# Reading a nanobody interface on an HTH cro/C1-type domain

A leucine on a helix of the target, a bacterial HTH cro/C1-type domain-containing protein, sits among a cluster of hydrophobic side chains from the starting nanobody.

Target sequence: MPKPRTQTGEKNLVSKHLIELRRKNNYSQRDLAYRLQLAGYDMDKNVITRIETNKRYVTDLELKALKEIFHVSYDYLIDGMEDSEETS

Starting nanobody: ELQLVESGGGLVQAGGSLTVSCAASGRTSGILIMAWSRQAPGKERELVAGINSDGRPFYADTVKGRFTISRDNAKNTLYLQMNSLKPEDTAMYYCIALQRDPYDPSKLKVYWGQGTQVTVSG

Modelled complex:
């Protein structure tokens, strides 16, 4: 089964937006991984690093986990609609 | 401020059972997750079990099938029922909460209780 790529050949759409959210909250990659693990998601620091460097696909379950942790929209995570998404 | 107080620890024989509890008080709104972590002497803290506000639990592989986490929202109390206890389960058990910041909902604060000691002999 072929695996999808972005228009620029990347494995996921969320890497830049995840970096921005993490830094806004002053989380290291370990801080974010800790919160995800406390919430029951099997996402360690290495997973976060690979997502942020576009070396890994992101599953719908992982996308839901990131939305839950940051309380942001799926539109922000996927498309980066930051200016209109401060409220969600 | 959110406060967490554990209770119910004690000495129990291997193969036995024990329930530990955690009472949450103060500003209890916005709690996303409650969890149990444990630390044995000279070892790192390890996450044991957690439960979200919807009641969906998760467990570390080392305790799956033996421990049950539950939450009583009316009493703001978290429970850990521990069965088939082993000497390896001996540790200080800490209650943890992830609470959403009321002024910045993208931020989660981590709170810890003072712990309750569980000692498994034999």
């Amino acid at each position: 089964m072929p695996k999808p790529r972005t228009q620029t050949g990347e494995k996921n759409l969320v890497s830049k937006h995840l970096i921005e959210l993490r830094r806004k909250n002053n989380y290291s990659q370990r801080d974010l991984a800790y919160r995800l693990q406390l919430a029951g998601y099997d996402m360690d620091k290495n997973v976060i690093t690979r997502i942020e460097t576009n070396k890994r696909y992101v599953t719908d379950l992982e996308l839901k986990a990131l939305k839950e942790i940051f309380h942001v929209s799926y539109d922000y995570l996927i498309d980066g609609m930051e200016d209109s998404e401060e409220t969600s | 401020e959110l406060q967490l107080v554990e209770s119910g620890g004690g000495l129990v024989q291997a193969g036995g059972s024990l329930t530990v509890s955690c009472a949450a008080s103060g500003r209890t709104s916005g709690i996303l997750i409650m969890a149990w972590s444990r630390q044995a002497p000279g070892k790192e803290r390890e996450l044991v079990a957690g439960i979200n506000s919807d009641g969906r639990p998760f467990y570390a592989d080392t305790v799956k099938g033996r421990f049950t986490i539950s939450r009583d929202n009316a009493k703001n109390t978290l429970y850990l029922q521990m069965n088939s206890l082993k000497p390896e389960d001996t540790a200080m058990y800490y209650c943890i909460a992830l609470q959403r910041d009321p002024y910045d909902p993208s931020k989660l604060k981590v709170y810890w209780g003072q712990g309750t000691q569980v000692t498994v002999s034999g």

That leucine is target L38, and the binder meets it with L47, F58, I96 and L98. The binder's CDR3 loop also reaches target K24, N25, Y27 and R35, and the stretch from E68 to H71, where a helix ends. Residues are numbered sequentially along each chain, without an antibody numbering scheme.

All structures and changes in binding described here are computed predictions, and none has been measured. Each mutant makes a substitution in the binder and is compared with the baseline, the best design up to that point.

## CDR2 beside target L38

F58R replaces a CDR2 phenylalanine that rests against target L38 and G40. The substitution is predicted to improve binding and enters the baseline. Arginine keeps the G40 contact and adds a hydrogen bond to the backbone of L38. Carbonyls near the end of a helix often lack partners, so a donor may help here, at least with the binder's neighboring residues as they stand.

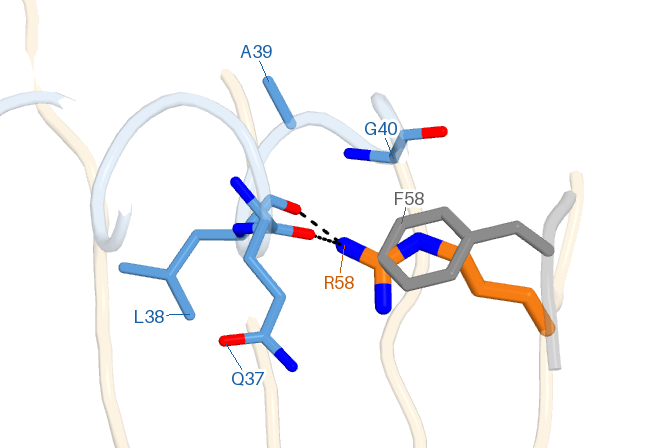
F58R beside target Q37, L38, A39 and G40, with the old side chain gray, the new one orange and target residues blue. Each close-up shows one of several predicted models, with close polar atoms joined by dashes; the text follows the consensus of the predictions, so the two can differ.

## CDR3 at the helix end before target H71

Binder R100 hydrogen-bonds to the backbone of target E68 and I69 and lies against H71. R100G removes its side chain, and the predicted effect is strongly negative. No reliable pose emerges, so the loss of those interactions is a likely cause that cannot be checked. The baseline keeps arginine.

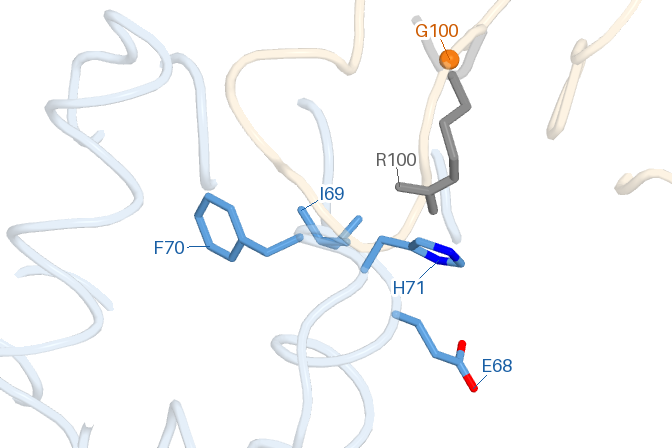
R100G, laid onto the baseline's pose, with target E68 through H71.

R100Y offers the same target backbone and histidine an aromatic ring tipped with a hydroxyl. This mutant is a far poorer predicted binder and is set aside. Tyrosine still touches target H71 and bonds to the E68 backbone, but the I69 bond is gone. A neutral hydroxyl probably cannot stand in for arginine's broad, positively charged guanidinium group, which can bridge neighboring carbonyls.

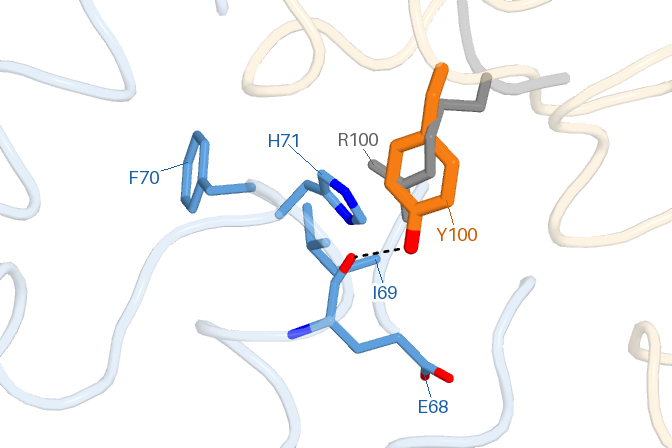
R100Y with target E68, I69, F70 and H71.

R100S puts a small polar residue where arginine spans target E68, I69 and H71. It is predicted to be very damaging and is not kept. Serine makes no lasting contact with the target, although binder S106 now touches target F70. Serine can donate a hydrogen bond, but it seems too short to deliver one here.

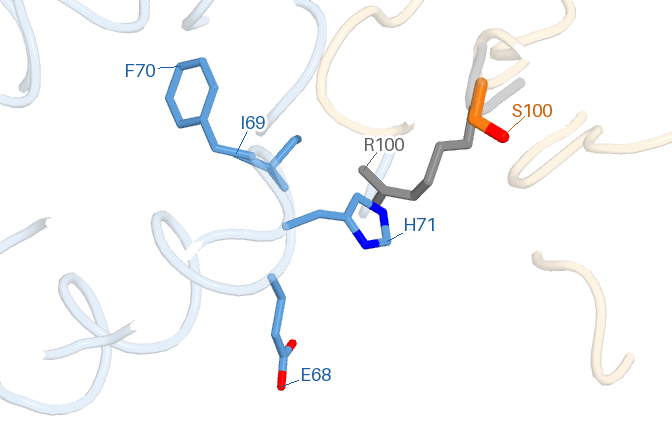
R100S with target E68 through H71.

## CDR3 along target K24 to Y27

The backbone of binder L108 hydrogen-bonds to target Y27 and R35, while its side chain meets I69. L108V shortens that side chain and is predicted to impair binding severely, so leucine stays. The mutant cannot be placed on the target with confidence. One possibility is that valine loses the reach to I69 and, being wholly nonpolar, has nothing to offer in exchange.

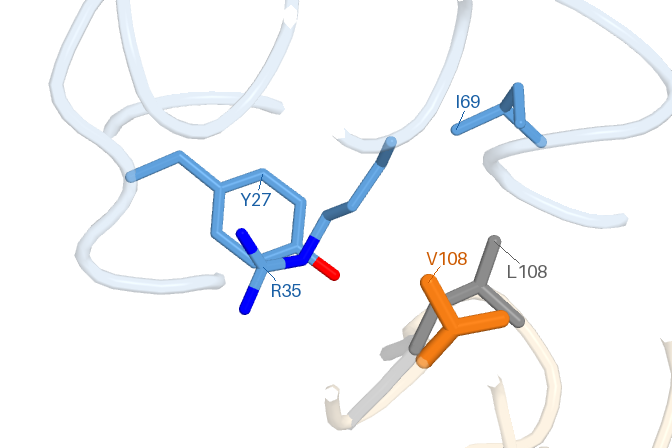
L108V, laid onto the baseline's pose, with target Y27, R35 and I69.

S106Y enlarges a serine that hydrogen-bonds to target K24 and N25, and also to N25 through its own backbone. The substitution is predicted to be very harmful and is dropped. With no dependable pose the cause is uncertain, but a large ring may not fit where the loop runs so close to the target.

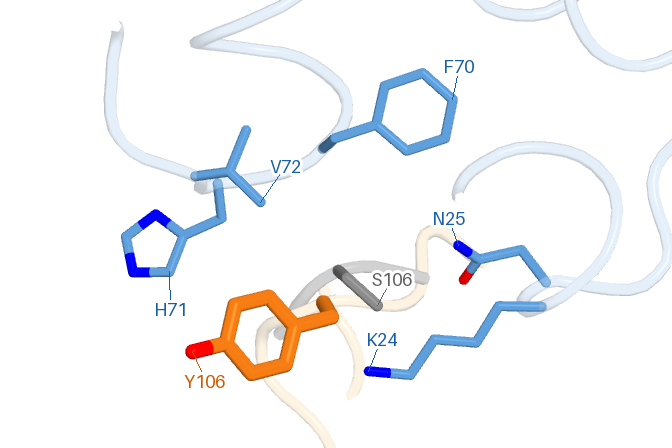
S106Y with target K24, N25, F70, H71 and V72.

Next door, K107H replaces a lysine that leans on target N25 and bonds to its backbone. The predicted effect is positive, and H107 joins R58 in the baseline. Histidine lies against both N25 and Y27 of the target and hydrogen-bonds to each, while its backbone also bonds to N25. Binder S106 gives up its side-chain bond to N25. The compact polar ring likely suits this spot because it combines packing with hydrogen bonding and is less flexible than lysine.

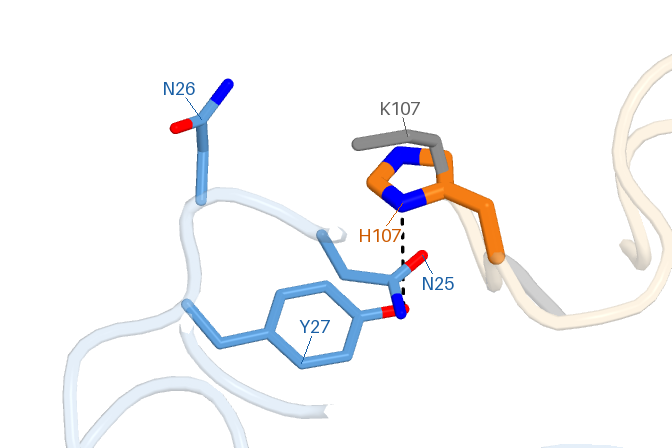
K107H with target N25, N26 and Y27.

## The helix ends at target I69 and A39

R100D reverses the charge of the residue that bonds to the backbone of target E68 and I69 and touches H71. The mutant is a much poorer predicted binder and goes no further. Its pose is unresolved, but a short, negative side chain would be expected to match poorly with carbonyl oxygens and the nearby target glutamate.

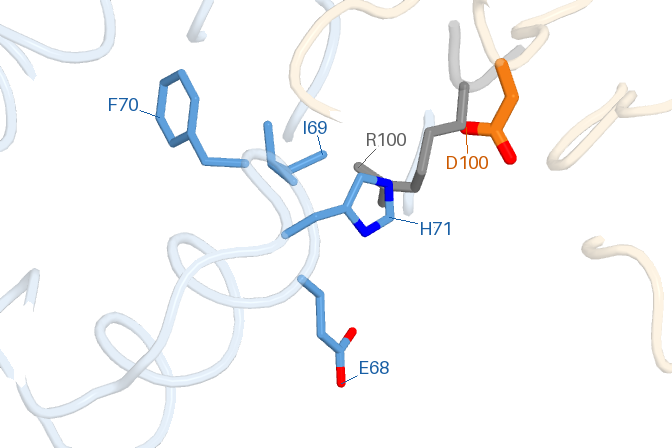
R100D with target E68 through H71.

In CDR1, I33A trims an isoleucine that presses on target L38 and A39. This is predicted to be advantageous, and the baseline takes on A33. Alanine only grazes those residues, but binder N52 gains a hydrogen bond to the backbone of target A39, and binder L98 now reaches A39 too. Removing bulk may let the neighbors settle closer, which is a reason to look beyond the substituted residue when judging a mutant.

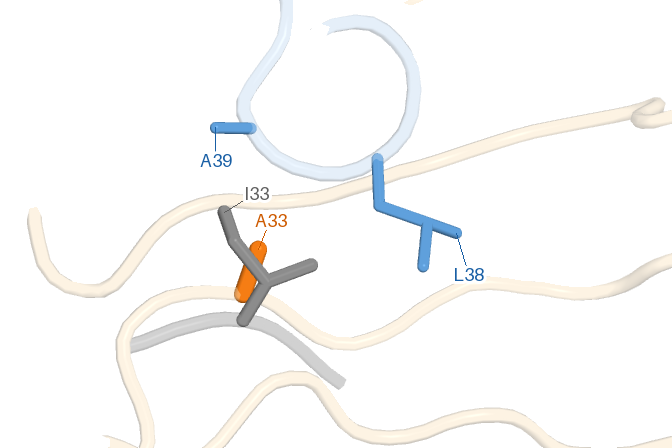
I33A with target L38 and A39.

R58H exchanges the arginine that bonds to the backbone of target L38 and rests on G40. It is predicted to be tolerated, with no clear gain, so R58 remains. Histidine bonds to the backbone of both L38 and G40, while binder N52 and L98 lose their contacts with target A39. The gains and losses may simply cancel.

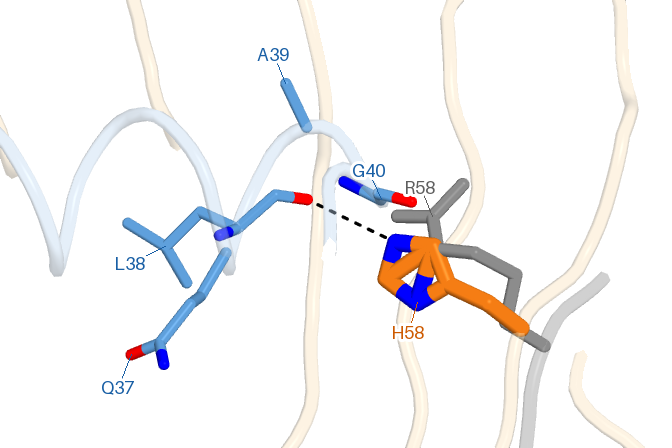
R58H with target Q37 through G40.

R100K keeps the positive charge of the arginine facing target E68, I69 and H71. Lysine is predicted to impair binding, though less than the other replacements at this position, and is not adopted. It makes neither backbone bond and only brushes H71, which also loses contact with binder P105. Charge may count for something, but the shape of the guanidinium group appears to matter as well.

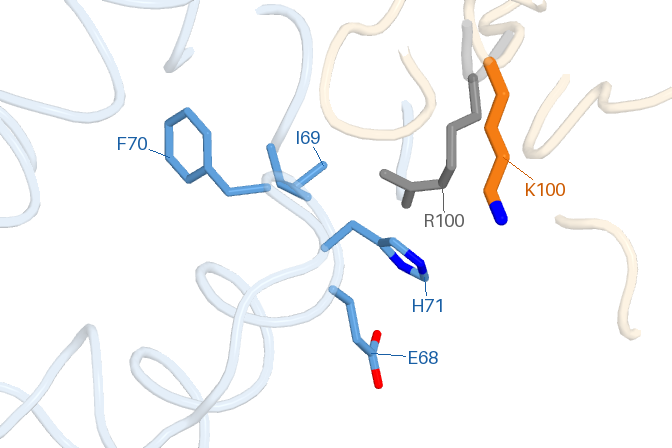
R100K with target E68, I69, F70 and H71.

R58F returns the starting phenylalanine in place of the arginine that engages target G40 and the L38 backbone. Predicted binding is about unchanged, and the baseline stays as it is. The ring sits against L38 and G40, and binder N52 loses its bond to target A39. Arginine's earlier advantage thus seems to depend on context: with A33 and H107 present it no longer shows, and the contacts do not say why.

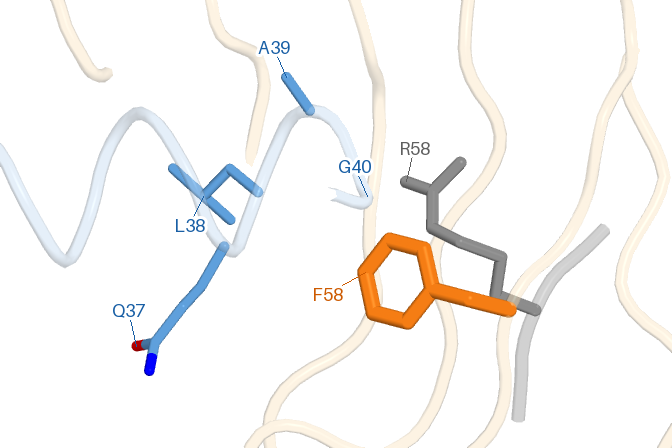
R58F with target Q37 through G40.

## CDR3 around target R35 and N25

L108T brings a small polar side chain to the position that touches target I69 and bonds through its backbone to Y27 and R35. The substitution is predicted to be harmless, but offers no advantage and is not carried forward. Threonine keeps the backbone bonds and trades the I69 contact for side-chain hydrogen bonds to Y27 and R35. Since valine has nearly the same shape, the hydroxyl plausibly makes the difference, though the two mutants come from different baselines.

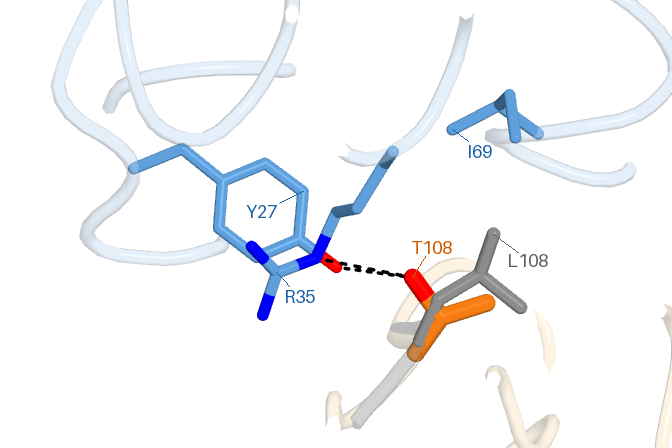
L108T with target Y27, R35 and I69.

Binder L98 nestles against target R35, L38 and A39, and L98W makes it much larger. The predicted effect is sharply negative, so leucine is retained. Tryptophan touches target Y27, Y34, R35 and L38 and bonds to the D31 backbone, but the binder shifts position. Binder N52 loses its bond to target A39, I96 its contact with L38, and R100 its bond to E68. Binder R45 also ends up near the like-charged target R30. The new contacts probably cannot repay the disruption elsewhere.

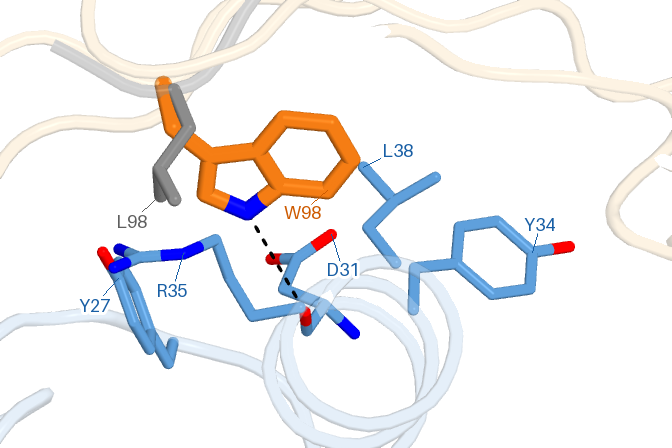
L98W with target Y27, D31, Y34, R35 and L38, the old binder laid onto the new pose.

S106T adds a methyl group to a serine that, in this baseline, holds target N25 only through its backbone. Threonine is predicted to be tolerated without benefit, and serine stays. The backbone bond persists and a hydrogen bond to target K24 appears. A bond to a flexible lysine may be worth little, and the position seems to have room for a methyl group, if not for a tyrosine ring.

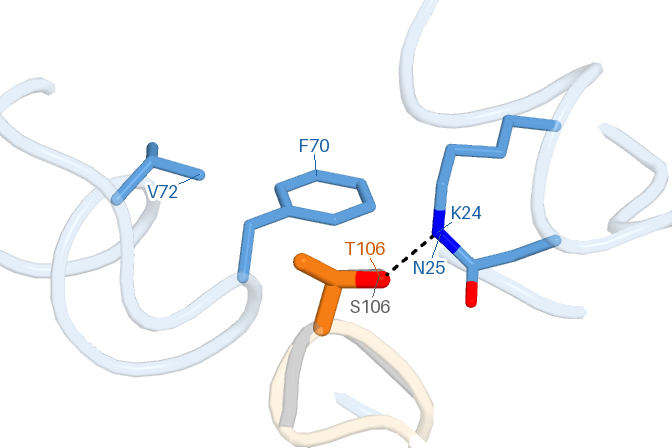
S106T with target K24, N25, F70 and V72.

## The surroundings of target L38 and A39

In CDR2, N52Y replaces the asparagine that hydrogen-bonds to the backbone of target A39. The mutant is a poorer predicted binder and is discarded. Tyrosine lies over target A39 and G40 without that bond, and binder R58 loses its bond to the L38 backbone. A bulky ring may crowd this helix end.

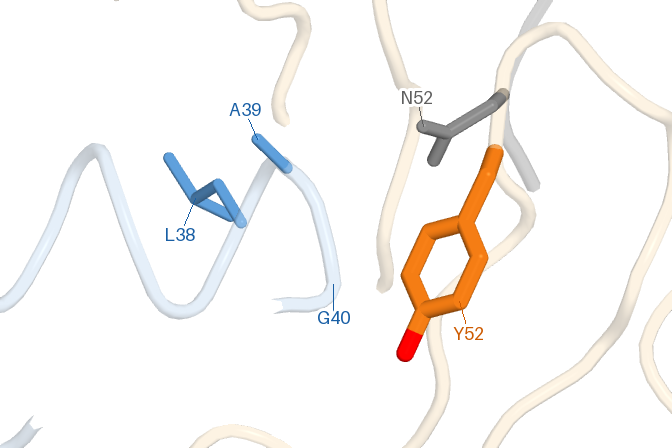
N52Y with target L38, A39 and G40.

N52W puts a larger ring, with its own hydrogen-bond donor, in place of the same partner of target A39. It is predicted to be harmful, leaving N52 in the baseline. Tryptophan bonds to the A39 backbone and covers A39 and G40, and binder L108 gains contact with target R35. These contacts do not explain the result, although bulk is the feature shared with tyrosine.

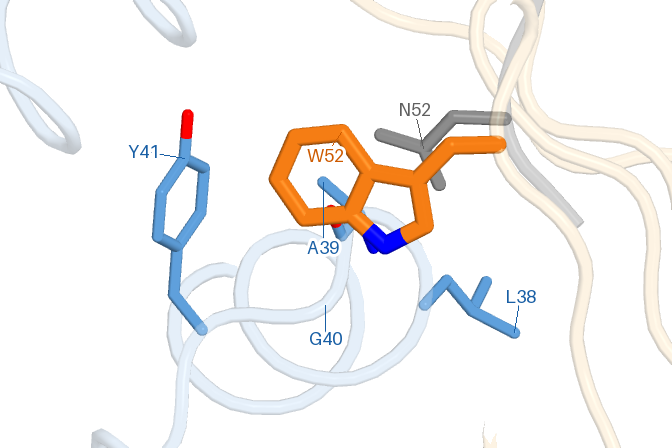
N52W with target L38, A39, G40 and Y41.

I96V takes a methyl group from a CDR3 residue in contact with target L38. The predicted effect is neutral, and isoleucine is kept. Valine still reaches L38, so the extra carbon appears dispensable.

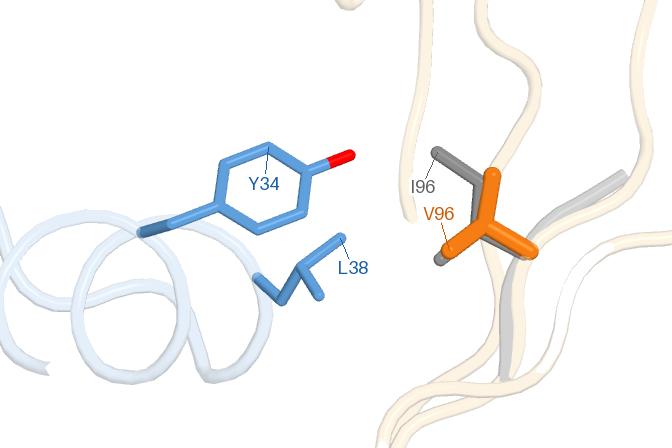
I96V with target Y34 and L38.

## Between target Y27 and I69

L108Y introduces an aromatic ring where leucine meets target I69 and makes backbone bonds to Y27 and R35. It is predicted to be damaging and is not taken up. Tyrosine preserves those contacts, and also touches and hydrogen-bonds to target H71. Binder L32 and S106 gain contacts with target E68 and F70, respectively. However, binder R100 loses its bonds to the E68 and I69 backbone, which suggests that the ring displaces a more valuable interaction than any it adds.

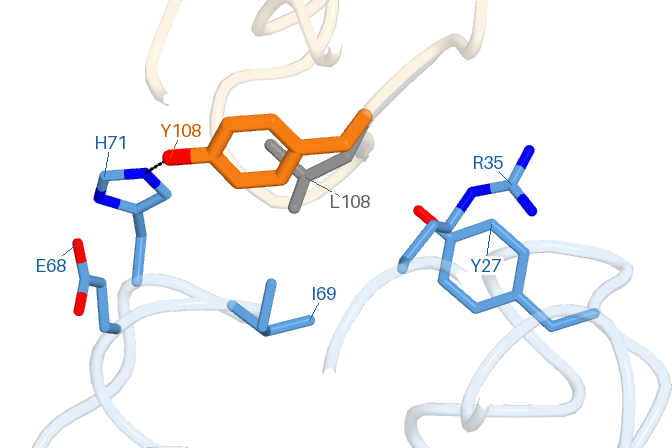
L108Y with target Y27, R35, E68, I69 and H71.

## The interface as a whole

The best design overall is I33A/F58R/K107H. It is a far better predicted binder than the starting nanobody, and its interface is modelled with confidence.

Final nanobody: ELQLVESGGGLVQAGGSLTVSCAASGRTSGILAMAWSRQAPGKERELVAGINSDGRPRYADTVKGRFTISRDNAKNTLYLQMNSLKPEDTAMYYCIALQRDPYDPSHLKVYWGQGTQVTVSG

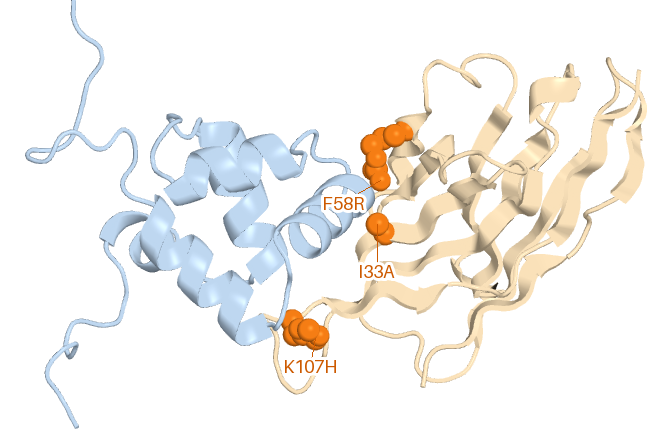
The final complex, with the target pale blue, the binder pale orange and the side chains of I33A/F58R/K107H as orange spheres.

The predictions favor a binder that gives this target's helix ends hydrogen-bond partners and surrounds its L38 with moderately sized hydrophobic residues. The clearest preference is for arginine at binder position 100, bonded to the backbone of target E68 and I69, where even lysine falls short. Binder L47, I96, L98 and V110 enclose target L38, with valine acceptable at 96, and binder W112 rests on target Y34. Nearby, the predictions favor a small alanine at binder position 33 and asparagine at 52, while 58 accepts arginine, histidine or phenylalanine in the final context.

Along target N25, Y27 and R35, the backbone of binder residues 106 to 108 supplies hydrogen bonds. The favored side chains there are serine or threonine at 106, histidine at 107, and leucine or threonine at 108. The substitutions to avoid are any of those tried at binder R100, valine at 108, and large aromatic rings at 52, 98, 106 or 108, which lower predicted binding even when they add contacts of their own.